# Mutating a helical minibinder against a Branchiostoma phospholipase A2

A phenylalanine projects from a loop of this Branchiostoma phospholipase A2, and our starting design, an 87-residue minibinder, gathers hydrophobic side chains around it. The structures and binding outcomes described here all come from computer prediction, not from experiment.

Target sequence: MVQLLPLFCLTTIALCGHVDAMPKAVTQLGVMITKVTGRPPWKYWNYGCWCGKGGQGPAVDDTDSCCRTHDFCYEDLGKPPCKWTFKQYVTSYKYTIDGKTVTCGDQKGTCKRTLCECDKALVNCFTRSPYVEKHDHMDQTICKKGNSTEVMDADLPWSFQ

Starting binder: MKKMMTGEEFEEVLEKFGEKLDKGNAEEAFEELKKVLLEYALPENKEKLEKILEFFKENMLFLSAMAIRPILKKLYQVVNAGKEKNQ

Co-folded model of the target and the binder:
Amino acid sequence: MVQLLPLFCLTTIALCGHVDAMPKAVTQLGVMITKVTGRPPWKYWNYGCWCGKGGQGPAVDDTDSCCRTHDFCYEDLGKPPCKWTFKQYVTSYKYTIDGKTVTCGDQKGTCKRTLCECDKALVNCFTRSPYVEKHDHMDQTICKKGNSTEVMDADLPWSFQ
Amino acid sequence: MKKMMTGEEFEEVLEKFGEKLDKGNAEEAFEELKKVLLEYALPENKEKLEKILEFFKENMLFLSAMAIRPILKKLYQVVNAGKEKNQ
Repeated sequence: MVQLLPLFCLTTIALCGHVDAMPKAVTQLGVMITKVTGRPPWKYWNYGCWCGKGGQGPAVDDTDSCCRTHDFCYEDLGKPPCKWTFKQYVTSYKYTIDGKTVTCGDQKGTCKRTLCECDKALVNCFTRSPYVEKHDHMDQTICKKGNSTEVMDADLPWSFQ
Repeated sequence: MKKMMTGEEFEEVLEKFGEKLDKGNAEEAFEELKKVLLEYALPENKEKLEKILEFFKENMLFLSAMAIRPILKKLYQVVNAGKEKNQ
């Protein structure tokens, strides 16, 4: 009877024996993107000049501008008082989603609250911004043609190239 | 032993990684992260894990939050790929 699963475990698989899973901090933005935009998160992993790898030059559309703003929001977590250079990627926060409405639950003024507000603002920005298919996996050479003085913080390539 | 890395164990490893990065010890941080994850991974997955870690190391400062969390998710999946829970 190899095919027979315990009926109790079928109804409670998430509770029954699955030691869970991914840390919430690693999945929370992806869940938020999926539920709020209706798109799989990977549609935003390599879009425009600012969604995913890279980060210089002007944004190519409103969706790309959402990602630029989000990157700056995360950069601000690296400044006092939080001083998070990596912790933003591994810190879970409290949130709920009702329909497409995201509510952050951590106390205002805390770093967790600020992190949640960065992610909430991103997905709300996505919902009011058109998704332009030609900007998905676009040629990023045009991103490097921005004003050189305006992209000095994006010139962190000098530490990797 | 074919021990699953729990989400809590993975989070602890990432917290230590982040602490070393915050102190400017990036080379040491990546070496220790690699060492710990390779101890969990099955032999057939170690090459894939090293490739993902090398990509992450070489590109981390160019990645947005849109890309970093998926890479962390992939590391966890590869570390635990093919493991049985019979132990």

That phenylalanine is the target's F86, met by binder residues F17, L21, F56, M60 and L72. Binder helix 4 runs past the target's V26, L29, W45, Y74 and Y89, while binder S64, just before that helix, hydrogen-bonds to the backbone of target G52. Each variant is made from the incumbent, the best design so far, and compared with it.

## F62E

Binder F62, in helix 3, makes a backbone-to-backbone hydrogen bond with target G54. Replacing it with glutamate leaves computed binding about where it was.

The hydrogen bond survives, as it needs no particular side chain. Elsewhere, binder D22 gains a bond to the backbone of target T85, and binder I71 meets target P157. The aromatic ring seems to contribute little, and the starting design remains the incumbent.

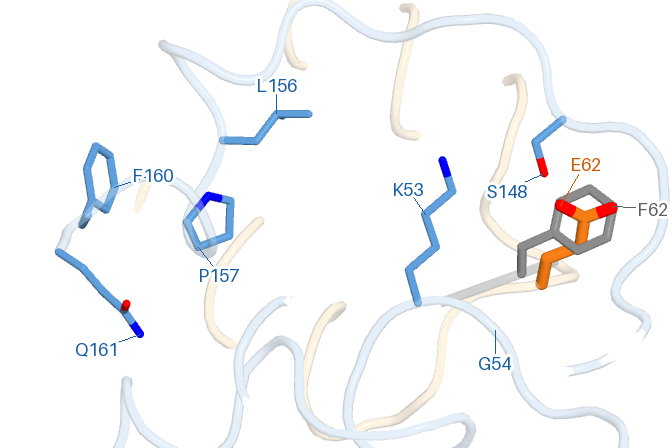
F62E near target K53 and G54, with the old side chain in gray, the new one in orange and target residues in blue. These views use one predicted model apiece and draw its polar contacts as dashes; a bond that most other predictions lack is treated as absent in the text.

## A65Y

Binder A65, at the start of helix 4, rests against target Y74 and Y89. With tyrosine in its place, the modelled interaction gets weaker.

The variant has no reliable placement on the target, so its contacts cannot be read. A phenol ring probably needs more room than the target's tyrosines leave. Alanine stays.

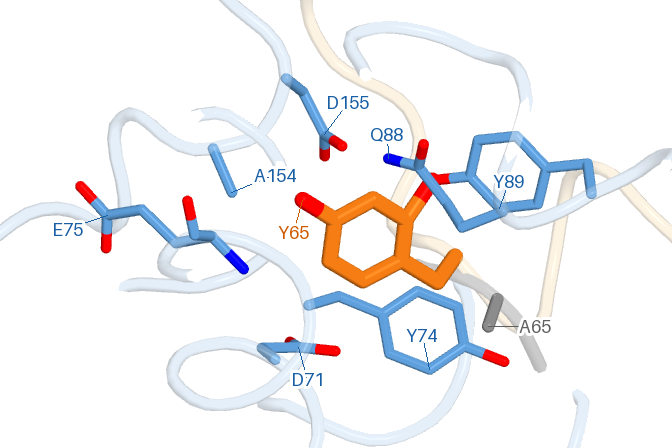
A65Y with target D71, Y74, Q88 and Y89 around it.

## Y76T

Farther along helix 4, binder Y76 lies against target A21 and M22. Mutating it to threonine brings a large predicted loss.

Again the complex cannot be modelled with confidence. Threonine is probably too short to cover this loop, and its branched side chain is less comfortable in a helix. The mutation is dropped.

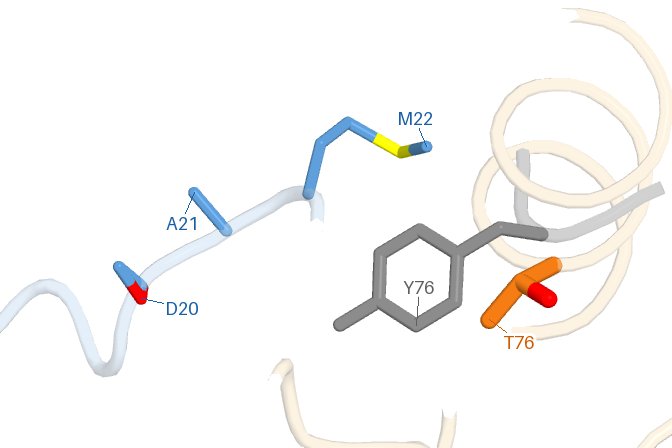
Y76T beside target D20, A21 and M22, with the variant superimposed on the earlier design's pose.

## L14F

Binder L14, in helix 1, touches target V90. A phenylalanine here comes out level in the prediction.

The ring keeps V90 and reaches target F86, which binder I68 now also touches. F86 is already well surrounded, so further cover may be worth little. The incumbent keeps its leucine.

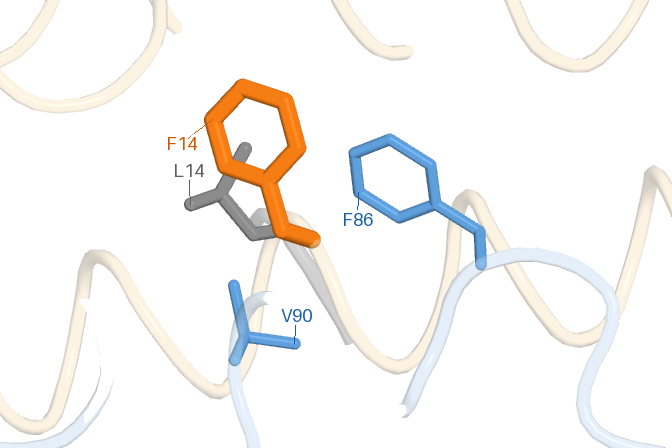
L14F next to target F86 and V90.

## F62K

Back in helix 3, lysine replaces binder F62, whose contact is the backbone bond to target G54. Computed binding goes up.

K62 preserves that bond and adds a salt bridge to target E150. Binder F55 and N59 also pick up target P157 and M152, in the C-terminal tail. A long, positive side chain plausibly suits this acidic stretch better than phenylalanine or glutamate does. F62K is carried forward in the new incumbent, whose model also has binder K48 and I52 against target F160.

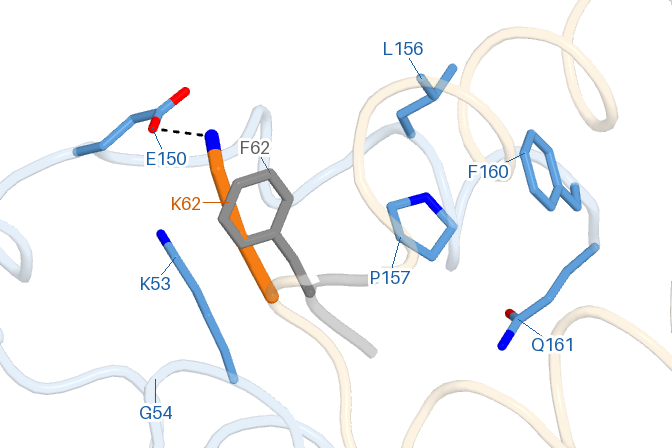
F62K with target G54, E150, L156 and P157 nearby.

## F10Y

Binder F10, in helix 1, sits against target P23. Changing it to tyrosine makes no appreciable difference to the modelled interaction.

Y10 meets the same proline, and its hydroxyl finds no target partner. The contact presumably depends on the ring, which both residues offer. The mutation is not kept.

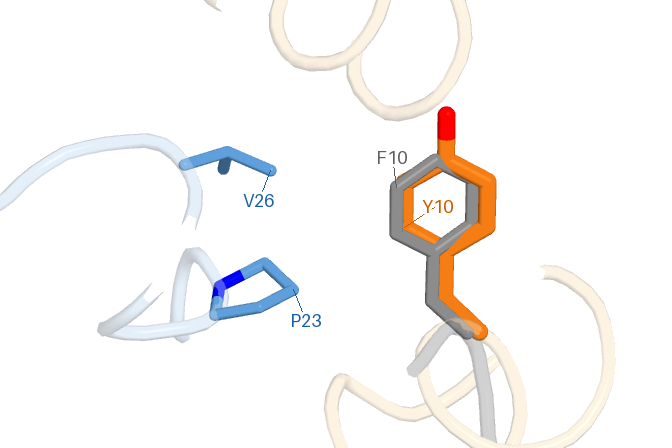
F10Y near target P23 and V26.

## P70L

Binder P70 lies within helix 4, against target W45. The leucine variant comes out behind in the prediction.

L70 retains W45 and reaches target W158, and binder A67 also meets W45, but binder M66 loses target I33. Proline may shape the helix in a way that seats its neighbors well, an advantage that extra hydrophobic surface does not replace. P70 remains.

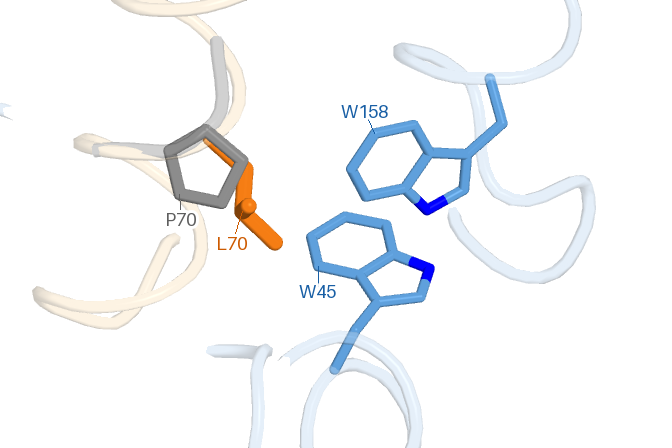
P70L with target W45 and W158.

## K62D

Binder K62 holds both the backbone bond to target G54 and the salt bridge to target E150. On mutation to aspartate, computed binding goes down sharply.

The backbone bond persists, but the salt bridge goes, the binder shifts, and its K48 and I52 leave target F160. Repulsion from E150 is a tempting explanation, yet glutamate did about as well as phenylalanine here, so charge alone is insufficient. Aspartate holds its charge closer to the backbone and is poorer in helices, either of which may matter. Lysine is retained.

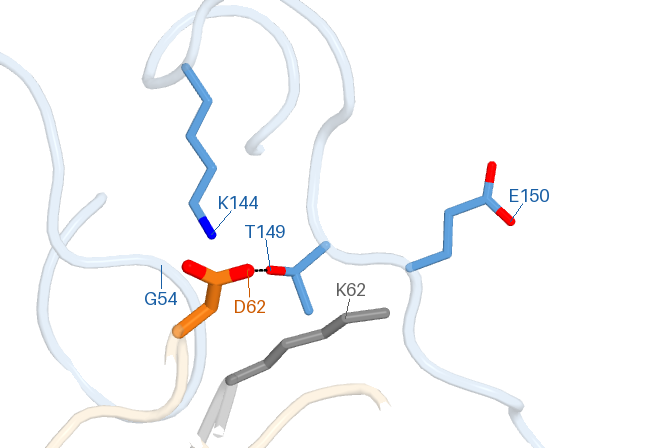
K62D with target G54, K144, T149 and E150.

## F55L

In helix 3, binder F55 contacts M152, L156 and P157 of the target's tail. Leucine gives neither a predicted gain nor a loss.

L55 keeps L156 and exchanges the others for target F160, while binder K48 lets go of F160 and binder N59 of M152. The tail seems able to settle against either hydrophobic side chain. The incumbent stands.

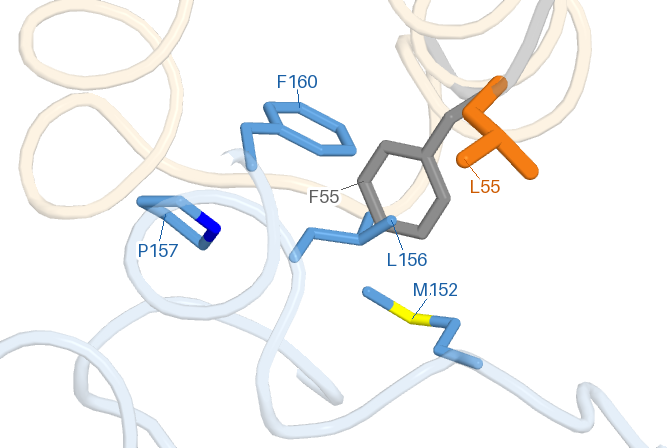
F55L among target M152, L156, P157 and F160.

## P70V

This variant puts valine in place of binder P70, the partner of target W45. The modelled interaction weakens.

V70 still touches W45, though binder K48, F55 and N59 lose contacts with the tail. Both leucine and valine keep the tryptophan contact and still fall behind, which suggests that proline's ring or backbone geometry is what counts. We keep the proline.

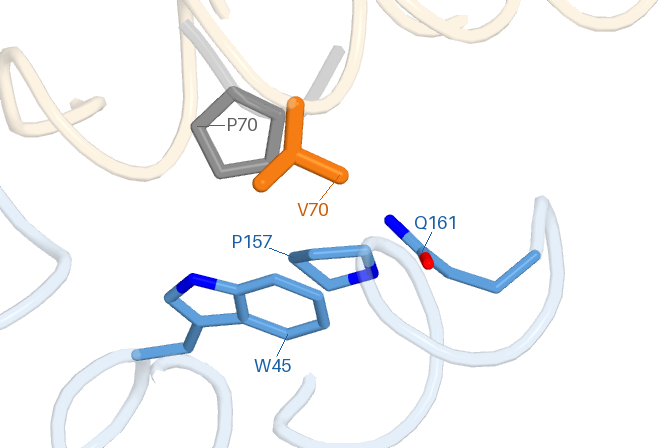
P70V near target W45, P157 and Q161.

## I52V

Binder I52, in helix 3, leans on target F160. Shortening it to valine leaves the predicted binding essentially unchanged.

V52 has no persistent target contact, and binder K48 and F55 no longer rest on target F160 and M152, respectively. These contacts with the tail appear to be dispensable. The mutation is not adopted.

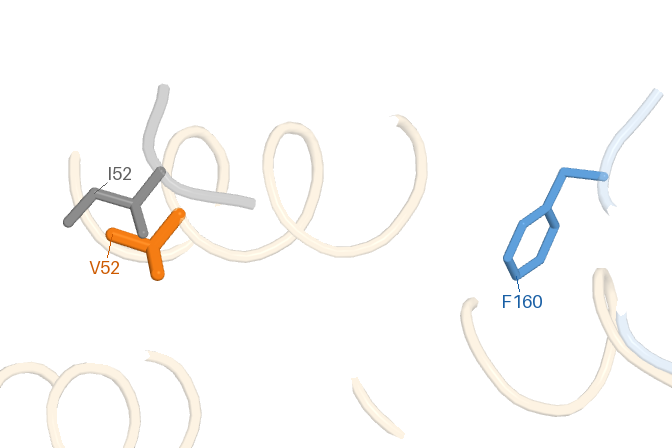
I52V and target F160.

## G18L

Binder G18, in helix 1, only grazes target F86. With leucine here, the variant comes out far behind in the prediction.

L18 contacts target F86, K87 and V90, while binder K48 and F55 lose tail contacts. Similar tail losses were harmless in I52V, so crowding is the likelier cause: glycine may be what lets helix 1 approach the F86 loop closely. Glycine stays.

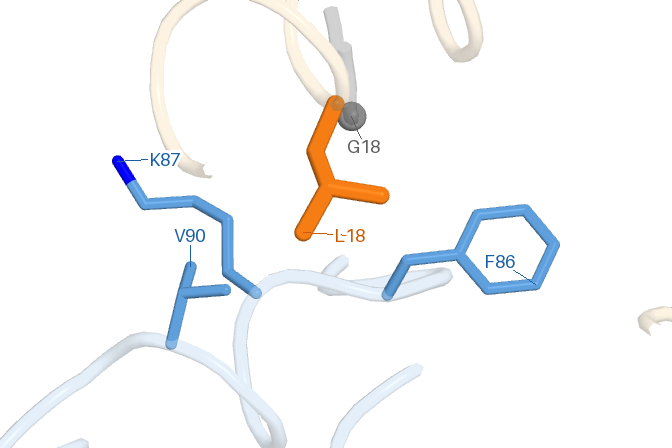
G18L against target F86, K87 and V90.

## E15P

Binder E15, also in helix 1, has no lasting contact with the target. Substituting proline produces a predicted loss.

P15 makes no contact either. Binder E11 gains a bond to the backbone of target A25, and binder K48 and I52 leave target F160, but these changes hardly explain the result. Proline lacks the amide hydrogen needed for helical hydrogen bonding, so it probably distorts the helix that presents L14 and F17. It is discarded.

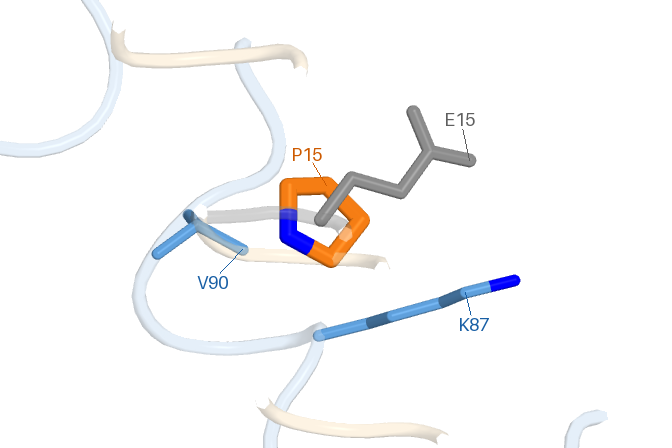
E15P near target K87 and V90.

## M66A

Binder M66 extends from helix 4 to target I33 and Y44. When it is trimmed to alanine, computed binding falls steeply.

No trustworthy arrangement of the complex emerges. The flexible methionine probably anchors the helix in a hydrophobic recess that a methyl group would leave empty. M66 is kept.

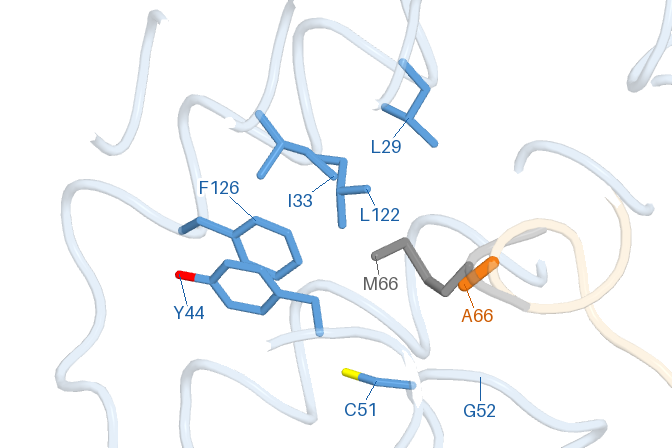
M66A with target L29, I33, Y44, C51 and L122 around it.

## Y76W

In the incumbent, binder Y76 covers target M22 and P23. Tryptophan performs much the same in the prediction.

W76 touches both residues and target A21 as well, while binder K48 and F55 shed some tail contacts. Set beside the threonine result, this suggests that the loop needs a broad side chain and accepts either aromatic. Tyrosine stays in the incumbent.

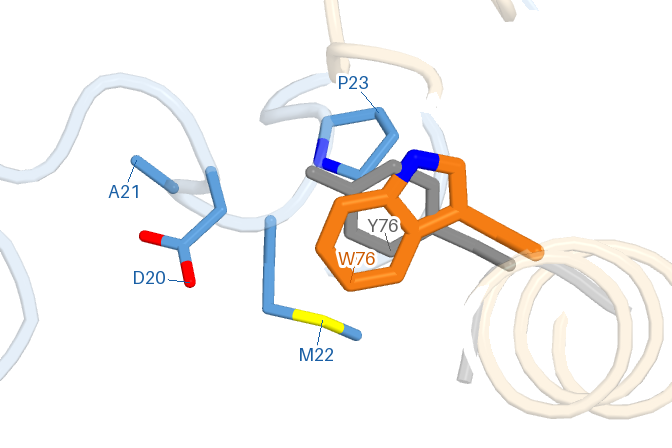
Y76W beside target A21, M22 and P23.

## R69Y

Binder R69, in helix 4, lies against target V26 and L29. It hydrogen-bonds to target Y74 and the backbones of A25 and Q88, and forms a salt bridge with target D119. With tyrosine here, the modelled interaction gets much stronger.

Y69 gives up the salt bridge and the A25 bond but keeps the bonds to Y74 and Q88, and its ring nestles among V26, L29, Y74 and Y89. Binder E15 gains target V90, while binder A65 loses Y89 and binder F55 loses M152. Burying arginine's charge in such a hydrophobic pocket is probably costly, even with an aspartate partner, whereas tyrosine offers both a nonpolar ring and a hydrogen-bonding tip. R69Y joins F62K in the new incumbent.

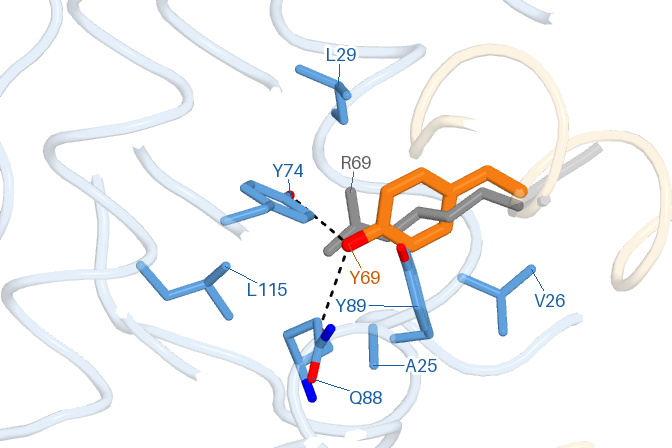
R69Y among target V26, L29, Y74, Q88 and Y89.

## A65L

With Y69 in place, binder A65 touches only target Y74. Mutation to leucine causes a large predicted loss.

The model cannot place this variant reliably. As with tyrosine at this position, the likely problem is too much bulk where helix 4 comes close to the target. The incumbent is unchanged.

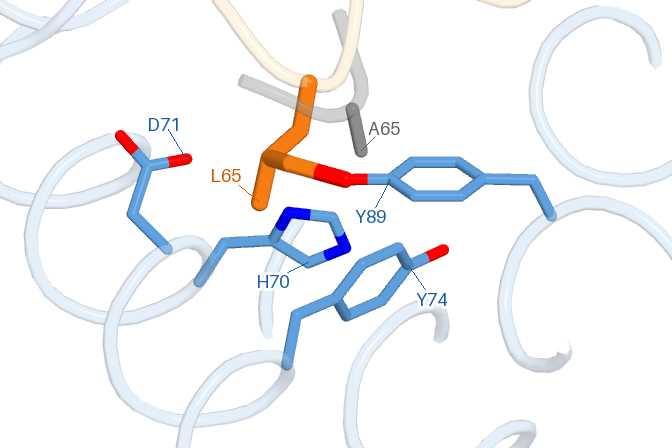
A65L near target H70, D71, Y74 and Y89.

## A65M

Methionine, unbranched and more flexible, now replaces the same binder alanine beside target Y74. Computed binding goes down by a wide margin.

M65 reaches target L29, H70, Y74 and Y89, but binder M66 loses target I33, binder E15 loses V90, and binder K48 loses its bond to F160. The longer side chain seems to fit only by unseating other parts of the interface. Every larger residue tried here falls behind, and alanine stays.

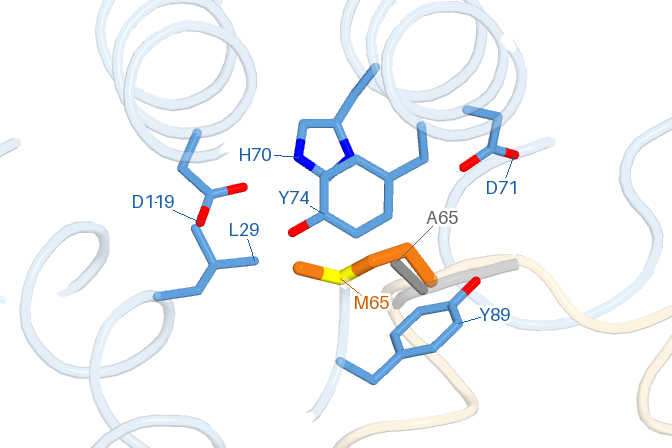
M65 of the A65M variant among target L29, H70, Y74, Y89 and D119.

## The resulting design: F62K+R69Y

The best design overall is F62K+R69Y, which comes out far ahead of the start in the prediction and has a confidently modelled interface. In this model binder K62 rests against target M152 without the E150 salt bridge, so that ion pair is only a tentative explanation for its benefit.

Final binder: MKKMMTGEEFEEVLEKFGEKLDKGNAEEAFEELKKVLLEYALPENKEKLEKILEFFKENMLKLSAMAIYPILKKLYQVVNAGKEKNQ

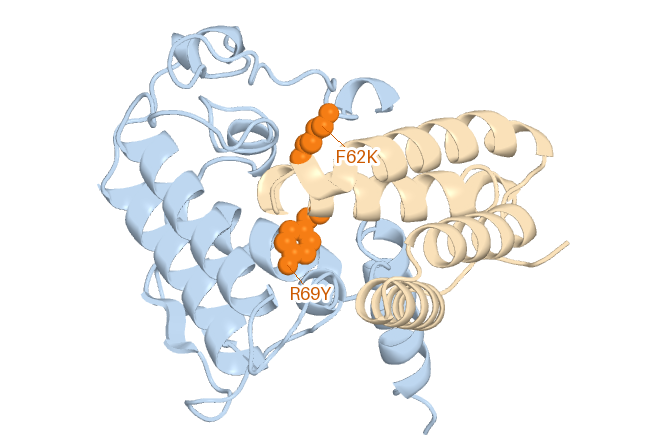
The whole final complex, with the target in pale blue, the binder in pale orange and the side chains that differ from the start as orange spheres.

## What this target wants

The predictions favor a binder anchored through helix 4. They prefer tyrosine to arginine at binder position 69, filling the pocket of target V26, L29, Y74 and Y89 while still hydrogen-bonding. They also favor methionine at 66 against target I33 and Y44, proline at 70 against target W45, and a large aromatic at 76 over target M22. In helix 3, lysine is the best residue tried at 62, near the target's acidic tail.

The hydrophobic collar around target F86 and the backbone bond from binder S64 to target G52 are present in both the starting and final models, though neither is directly tested. Conservative mutations at binder positions 10, 14, 52 and 55 make little predicted difference.

The models argue against enlarging binder A65 or G18, cutting back M66 or Y76, and placing aspartate at 62 or proline at 15. Where the binder already sits close to this target, they favor a small side chain, even when a larger one would touch more.